# Designing an antibody Fv against a Schaalia PTS transporter subunit

This site on PTS sugar transporter subunit IIBC from Schaalia sets greasy helical surface beside several acidic and a few basic side chains. A binder must cover the nonpolar parts without stranding charges or backbone polar groups away from water.

Target sequence, possibly a single domain: MEKEIAQALVDGLGGASNIAEIESCMVRIRVEVHNPLKVNDDALRVGPVIALVRVDEVIQIVAGEASEELAAHMLQLCKAQEENLSSVTAPRHAS

Starting Fv: VH: EVQLVQSGAEVKKPGSSVKVSCKASGYTFTSSTFNWVRQAPGQGLEWMGEIYTQYGVTFYAQKFQGRVTITADKSTSTAYMELSSLRSEDTAVYYCARRSGNRRLRRVFDYWGQGTTVTVSS VL: DIQMTQSPSSLSASVGDRVTITCRISENIGSYLAWYQQKPGKAPKLLIYAADNLADGVPSRFSGSGSGTDFTLTISSLQPEDFATYYCQHIHNFRWTFGQGTKLEIK

Predicted complex (target, then binder):
Amino acid sequence: MEKEIAQALVDGLGGASNIAEIESCMVRIRVEVHNPLKVNDDALRVGPVIALVRVDEVIQIVAGEASEELAAHMLQLCKAQEENLSSVTAPRHAS
Amino acid sequence: EVQLVQSGAEVKKPGSSVKVSCKASGYTFTSSTFNWVRQAPGQGLEWMGEIYTQYGVTFYAQKFQGRVTITADKSTSTAYMELSSLRSEDTAVYYCARRSGNRRLRRVFDYWGQGTTVTVSS
Amino acid sequence: DIQMTQSPSSLSASVGDRVTITCRISENIGSYLAWYQQKPGKAPKLLIYAADNLADGVPSRFSGSGSGTDFTLTISSLQPEDFATYYCQHIHNFRWTFGQGTKLEIK
Repeated sequence: MEKEIAQALVDGLGGASNIAEIESCMVRIRVEVHNPLKVNDDALRVGPVIALVRVDEVIQIVAGEASEELAAHMLQLCKAQEENLSSVTAPRHAS
Repeated sequence: EVQLVQSGAEVKKPGSSVKVSCKASGYTFTSSTFNWVRQAPGQGLEWMGEIYTQYGVTFYAQKFQGRVTITADKSTSTAYMELSSLRSEDTAVYYCARRSGNRRLRRVFDYWGQGTTVTVSS
Repeated sequence: DIQMTQSPSSLSASVGDRVTITCRISENIGSYLAWYQQKPGKAPKLLIYAADNLADGVPSRFSGSGSGTDFTLTISSLQPEDFATYYCQHIHNFRWTFGQGTKLEIK
């Protein structure tokens, strides 16, 4: 499933909190991370991923035709995690 | 050549909504994200939200969650920000800004719209 | 949640002075901090990216330094056109944050 693969990619990148930017172009997903030491290359070699290119904080995941859909799922996972963190801090007693 | 051109000033009553547009030109619209930033009179810059124009995925500042809706129309290369349930403290200049797609200019807004003044008064 | 505090909130200086503005962040963010200049009635303009890199067209009297939690913007010889408000910025957890701003007035 593309959603399961997308979750594995987010986890392998060090989790949503380590991701600074996601985009896709053609057959690649370009990810910028905050801390490249949290990236697990072996964890990123899943599903349609055929290659990784790393330069400093930038990881390019070559996933072919799946790249755009995977990037969209990865962004949705990051959004869900961000919203979960925000809801934990939301005031419940502000009356 | 990159340009972000925003819609004109608006005067609104409390409780209403405003929708500000930002038309982009000079680059591939889906190659970057759009951000909305506001600035109340005499105050600092306040980030409101971001849209990944390629996917329609949005992130909102917690303060505006539930009141702000950011959208994009790929066919017209235009991003929109709608703020509902307006209050007098929403009086501000609203800017759109593009997140740079340049590999060297990481994690910055490299181009900004001219700003749209929204005034909320009784 | 990440807090960004600029110091000072405002300052007055004379043409030719060296001006230093700081941005302190509550967590170590590495080196990806940006600085913007905003003149009255205008949109912000990018000055510095990744802590210490000048954006295109920015005069060399501007410089940035720092990493981790403490960052500095320096104007080596203040010019009349440098009257503006300066903001630091970063992104964490898909949320952008600006410092509260430093208003620089020419004395």

All structures and binding changes here are computed predictions, unconfirmed by measurement. Numbering is sequential along each chain, and residues without a heavy-chain or light-chain label are the target's. Each candidate modifies the working design, the best so far.

## 1. Heavy-chain V57W + light-chain Y32L

Heavy-chain Val57 rests on Leu75, Gln76 and Lys79, while light-chain Tyr32 hydrogen-bonds to Glu57. The variant is predicted to perform far worse than the working design. No reliable pose emerges. Tryptophan may crowd the helix and leucine cannot keep the hydrogen bond, but their effects are inseparable.

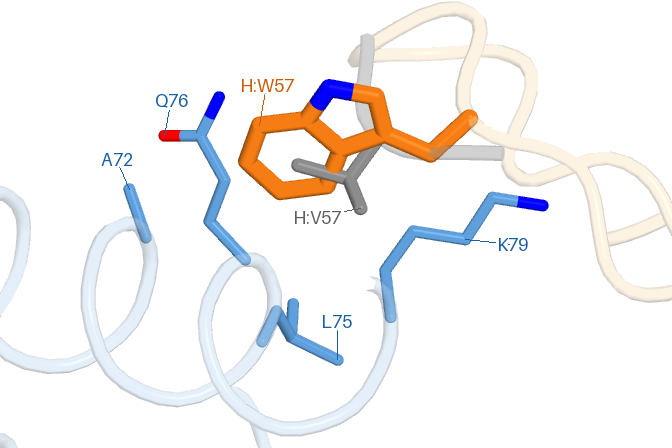
Heavy-chain V57W near Leu75, Gln76 and Lys79, with the old side chain gray, the new one orange and target residues blue. Only one of the repeated predictions is pictured each time, with dashes for its possible hydrogen bonds; the text goes by what most predictions agree on, which may be fewer bonds.

## 2. Heavy-chain R106L

Heavy-chain Arg106 forms salt bridges with Glu32 and Glu57 but lies near the like-charged Arg30. R106L versus the working design: equivalent in predicted binding. Leucine lies against Glu32 and Val58, and new packing plus reduced repulsion may offset the lost bridges. It is not adopted.

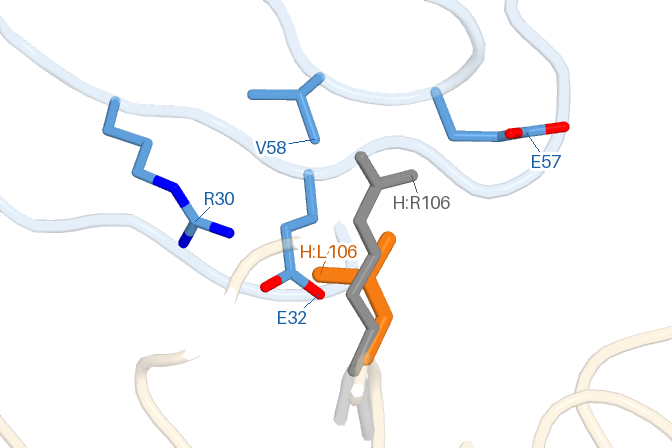
Heavy-chain R106L near Arg30, Glu32, Glu57 and Val58.

## 3. Heavy-chain Y55R + R99N

Heavy-chain Tyr55 hydrogen-bonds to Ser24 and covers Ala71, Ala72 and Leu75. Heavy-chain Arg99 pairs with Glu21 and bonds to the Ala20 backbone. The predicted consequence is greatly weakened binding, with no dependable pose. Arginine probably suits the nonpolar patch poorly, though neither substitution is isolated.

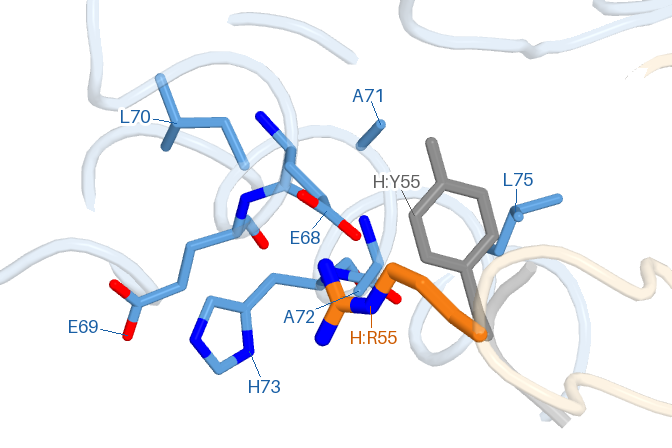
Heavy-chain Y55R, overlaid on the earlier pose, near Ala71, Ala72 and Leu75.

## 4. Heavy-chain F59Y

Heavy-chain Phe59 sits against Leu75, Cys78 and Lys79. F59Y is predicted to be unfavorable for binding. Tyrosine hydrogen-bonds to the Leu75 backbone but stops packing against that residue, suggesting that nonpolar contact is worth more here than a hydroxyl.

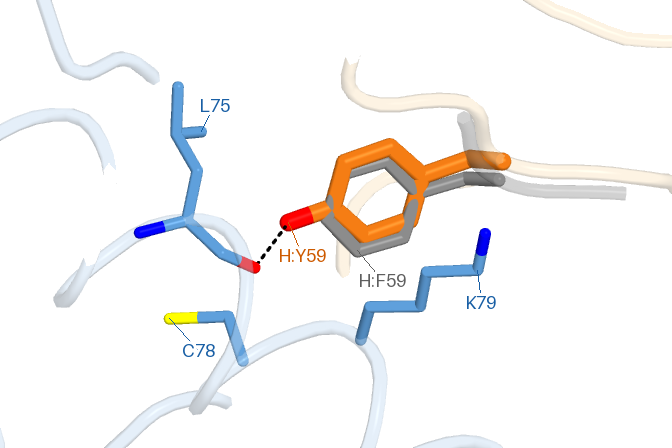
Heavy-chain F59Y near Leu75, Cys78 and Lys79.

## 5. Heavy-chain R99T + light-chain F94T

Heavy-chain Arg99 engages Ala20 and Glu21, and light-chain Phe94 covers Ile19 and Cys78. Carrying both substitutions, the binder is expected to bind far worse than the working design. Its placement is uncertain. Threonine may leave the hydrophobic patch exposed, but either change could be responsible.

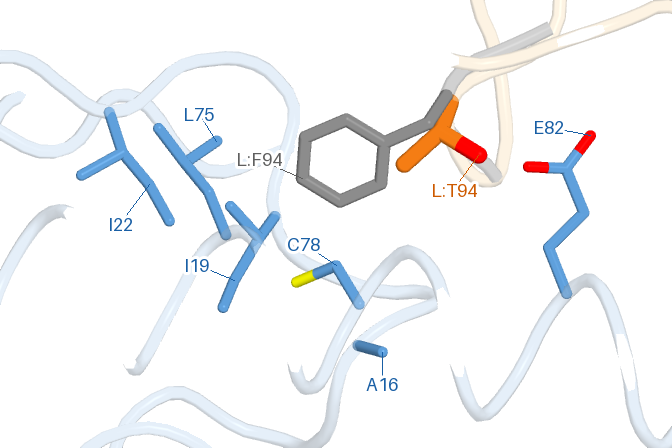
Light-chain F94T near Ile19, Leu75 and Cys78.

## 6. Light-chain F94Y

Light-chain Phe94 touches Ile19 and Cys78. In the prediction, the F94Y variant performs on par with the working design. The ring meets Cys78 and Glu82, and the tyrosine bonds to the Ala16 and Ile19 backbones. Hydrogen bonds lost at Ala20 and His34 may cancel that gain. Phenylalanine stays.

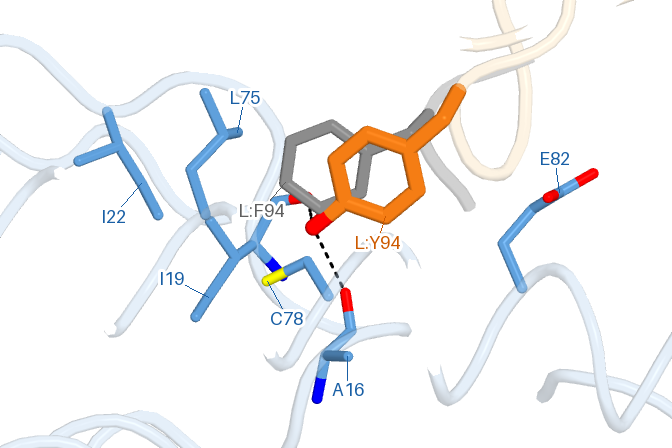
Light-chain F94Y near Ala16, Ile19, Cys78 and Glu82.

## 7. Heavy-chain Y52R + Y55D

Both tyrosines touch Leu75, and heavy-chain Tyr55 also reaches Ser24, Ala71 and Ala72. Predicted binding versus the working design: far weaker. No pose is convincing, plausibly because two charged groups replace rings on a greasy surface.

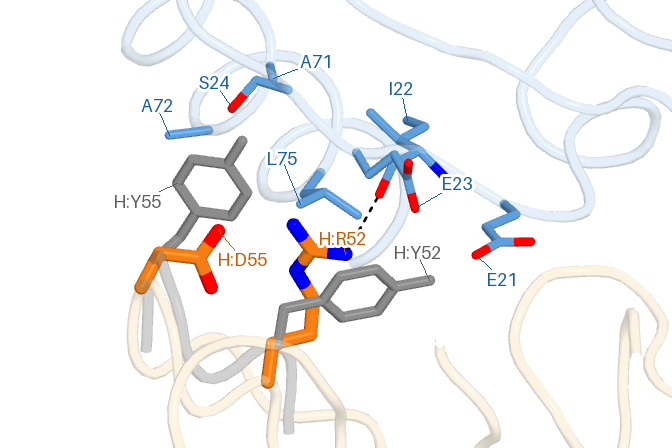
Heavy-chain Y52R + Y55D near Ser24, Ala71, Ala72 and Leu75.

## 8. Heavy-chain T53P + light-chain F94T

Heavy-chain Thr53 makes no lasting target contact, while light-chain Phe94 lies on Ile19 and Cys78. The computed consequence is severely weakened binding, without a settled pose. F94T recurs from candidate 5, casting suspicion on loss of the ring, although proline could also distort CDR-H2.

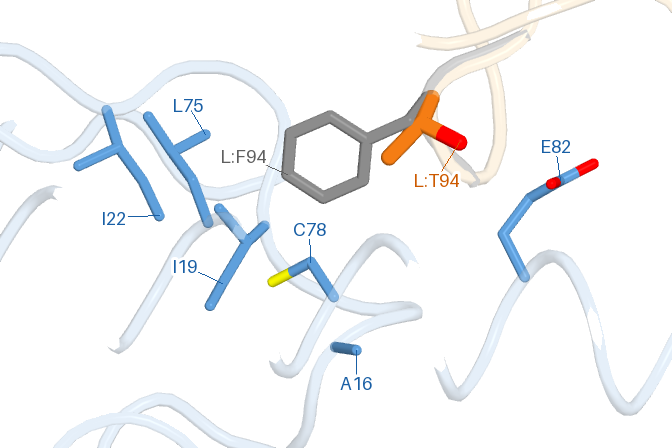
Light-chain F94T, overlaid on the earlier pose, near Ile19, Leu75 and Cys78.

## 9. Heavy-chain Y52V

Heavy-chain Tyr52 leans on Leu75. Y52V is modelled as unfavorable for binding. Valine still reaches Leu75, but neighbors rearrange: light-chain Phe94 gains contact with Leu75 while heavy-chain Phe59 leaves Cys78. The larger ring may help organize this cluster.

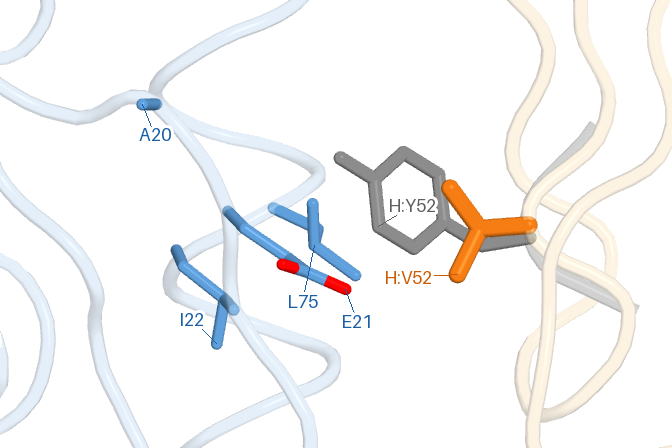
Heavy-chain Y52V near Glu21, Ile22 and Leu75.

## 10. Heavy-chain S31R + F59W

Heavy-chain Ser31 has no stable target contact, and heavy-chain Phe59 covers Leu75, Cys78 and Lys79. With this pair, the binder is predicted to bind worse than the working design. Arginine bridges to Glu23, but tryptophan trades Leu75 for Glu82, and light-chain Tyr32 loses Glu57. As with F59Y, leaving Leu75 may be costly, though the changes are not separated.

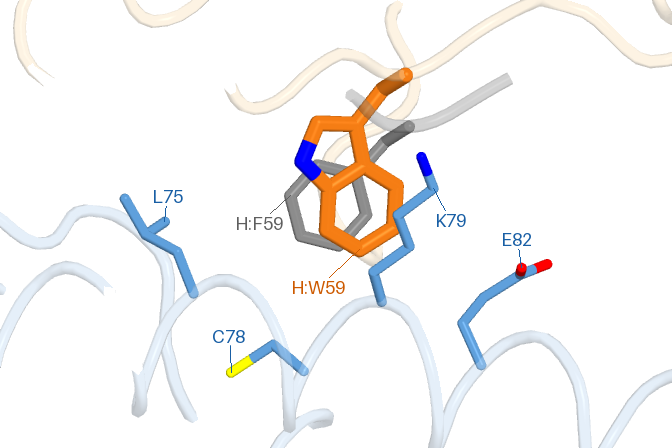
Heavy-chain F59W near Leu75, Cys78, Lys79 and Glu82.

## 11. Heavy-chain Y55N + R99Y

Heavy-chain Tyr55 spans Ser24 and the helix around Ala72, while heavy-chain Arg99 holds Ala20 and Glu21. The variant performs far worse than the working design in the prediction, and finds no reliable pose. Asparagine probably cannot cover the same span, though the second substitution may contribute.

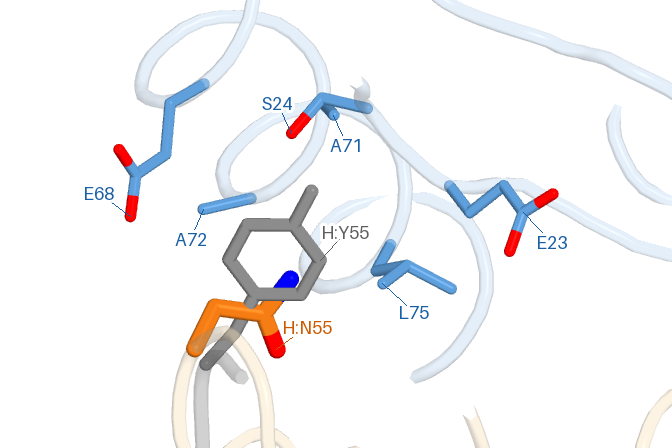
Heavy-chain Y55N near Ser24, Ala71, Ala72 and Leu75.

## 12. Heavy-chain Q54R + R99A

Heavy-chain Gln54 hydrogen-bonds to Ser24, and heavy-chain Arg99 binds Ala20 and Glu21. Predicted binding versus the working design: far stronger. This candidate becomes the working design.

The pose shifts, the new arginine lies against Glu68, and the alanine makes no lasting contact. Light-chain Asn93 gains a hydrogen bond to His34 and light-chain Phe94 reaches Leu75, while heavy-chain Arg106 and Arg107 lose some contacts. Charge complementarity and room to reseat may both help, but neither substitution can take sole credit. Heavy-chain Arg99 is evidently dispensable in this setting.

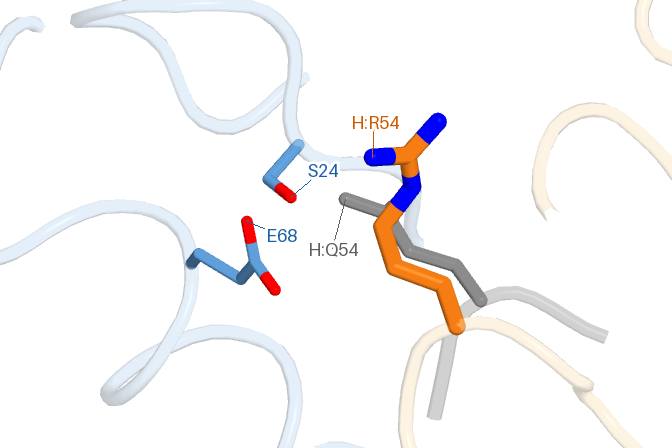
Heavy-chain Q54R near Ser24 and Glu68.

## 13. Heavy-chain Y55A + light-chain R95F

Heavy-chain Tyr55 bonds to Ser24 and now covers Glu68, Ala71, Ala72 and Leu75. Light-chain Arg95 pairs with Glu82 and bonds to Ser86. The modelled consequence is much weaker binding. The pose moves, with alanine touching only Ala72 and phenylalanine only Glu82. Losing polar anchors at both positions probably explains the drop.

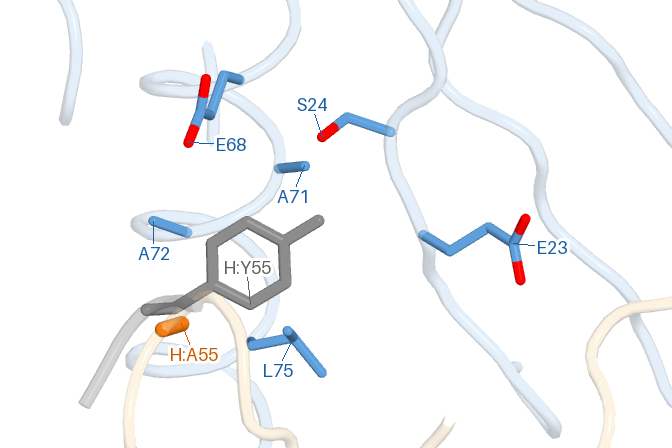
Heavy-chain Y55A near Ser24, Glu68, Ala72 and Leu75.

## 14. Light-chain I91R

Light-chain Ile91 makes no persistent contact with the target. I91R is predicted to be favorable for binding and joins the working design. Arginine forms a salt bridge with Glu21 and a hydrogen bond to the Ala20 backbone. The gain likely comes from restoring, from the other chain, the interactions heavy-chain Arg99 once supplied.

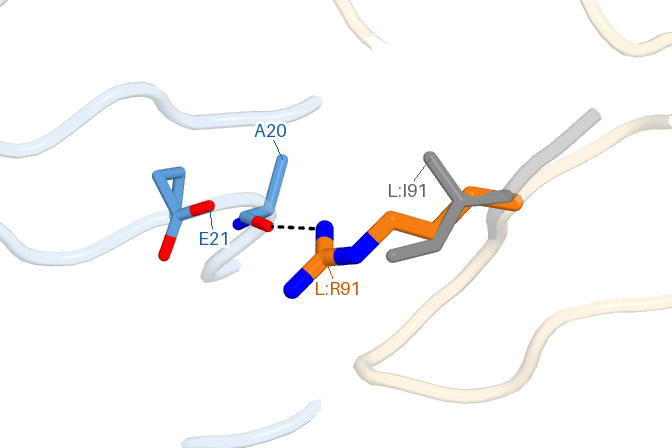
Light-chain I91R near Ala20 and Glu21.

## 15. Heavy-chain R54E

Heavy-chain Arg54 lies against Glu68. Carrying R54E, the binder is expected to bind worse than the working design. Glutamate puts negative charge beside Glu68, and the likely repulsion seems to outweigh a new bridge between heavy-chain Arg103 and Glu23.

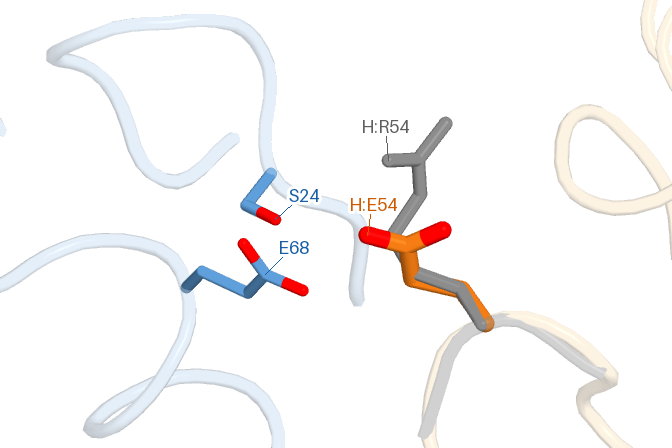
Heavy-chain R54E near Ser24 and Glu68.

## 16. Heavy-chain Y52F + F59D

Heavy-chain Tyr52 now hydrogen-bonds to Glu21 and touches Leu75, while heavy-chain Phe59 covers Leu75, Cys78 and Lys79. The variant is computed to perform far worse than the working design, with no trustworthy pose. Removing the hydroxyl and placing a carboxylate on nonpolar surface could both hurt.

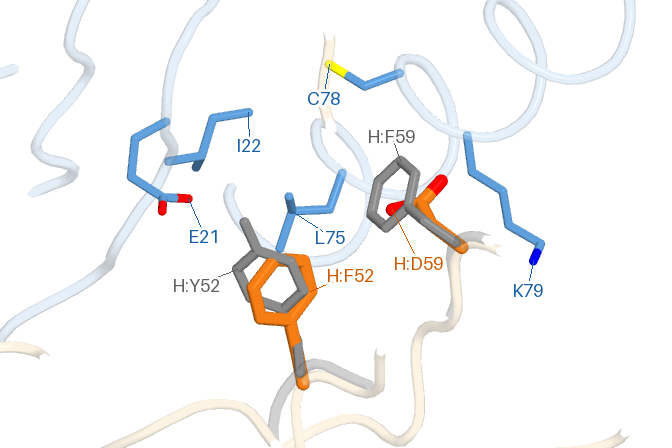
Heavy-chain Y52F + F59D, overlaid on the earlier pose, near Glu21, Leu75, Cys78 and Lys79.

## 17. Heavy-chain Y52F + F59I

The same two rings change, heavy-chain Tyr52 at Glu21 and Leu75, and heavy-chain Phe59 at Leu75, Cys78 and Lys79. Predicted binding versus the working design: far weaker, again without a clear pose. Isoleucine is nonpolar, so charge alone seems not to explain these two results. Ring shape, the missing hydroxyl or both may matter.

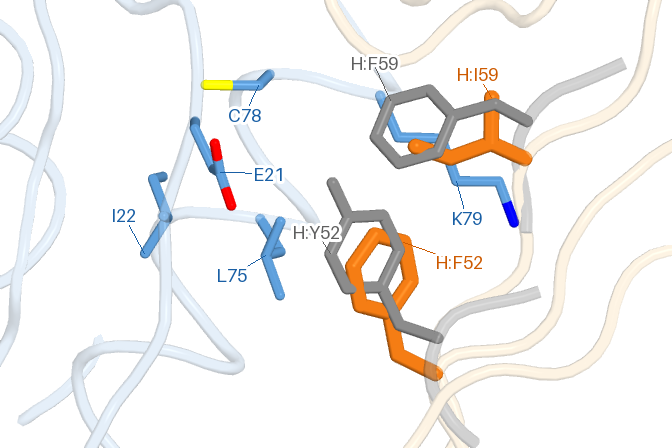
Heavy-chain Y52F + F59I near Glu21, Leu75, Cys78 and Lys79.

## The resulting design

The best design is candidate 14, combining heavy-chain Q54R + R99A with light-chain I91R. Its interface is modelled with confidence, and its predicted binding is far better than that of the starting Fv.

Final sequence: VH: EVQLVQSGAEVKKPGSSVKVSCKASGYTFTSSTFNWVRQAPGQGLEWMGEIYTRYGVTFYAQKFQGRVTITADKSTSTAYMELSSLRSEDTAVYYCARASGNRRLRRVFDYWGQGTTVTVSS VL: DIQMTQSPSSLSASVGDRVTITCRISENIGSYLAWYQQKPGKAPKLLIYAADNLADGVPSRFSGSGSGTDFTLTISSLQPEDFATYYCQHRHNFRWTFGQGTKLEIK

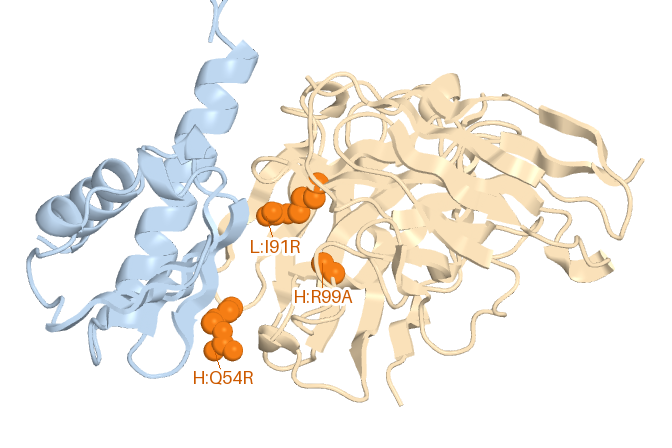
The final complex, with the target pale blue, the binder pale orange and side chains that differ from the start as orange spheres.

## What this target wants

The predictions favor an aromatic cluster around Leu75 and Cys78: heavy-chain Tyr52, Tyr55 and Phe59, with light-chain Phe94, where tyrosine was also tolerated in the starting design. The heavy-chain tyrosines add hydrogen bonds to Glu21 and Ser24, while heavy-chain Val57 and Thr58 hold Lys79.

Around this core, they favor arginines facing acidic residues: heavy-chain position 54 at Glu68 and light-chain position 91 at Glu21, with light-chain Arg95 retained at Glu82. Alanine suits heavy-chain position 99 in that combination. Not every salt bridge pays, since leucine can stand in for heavy-chain Arg106 near Arg30 in the starting design.

The predictions argue against negative charge beside Glu68, against replacing heavy-chain Phe59 even with another ring, and against small or charged residues in the aromatic cluster, though much of that last evidence comes from paired substitutions.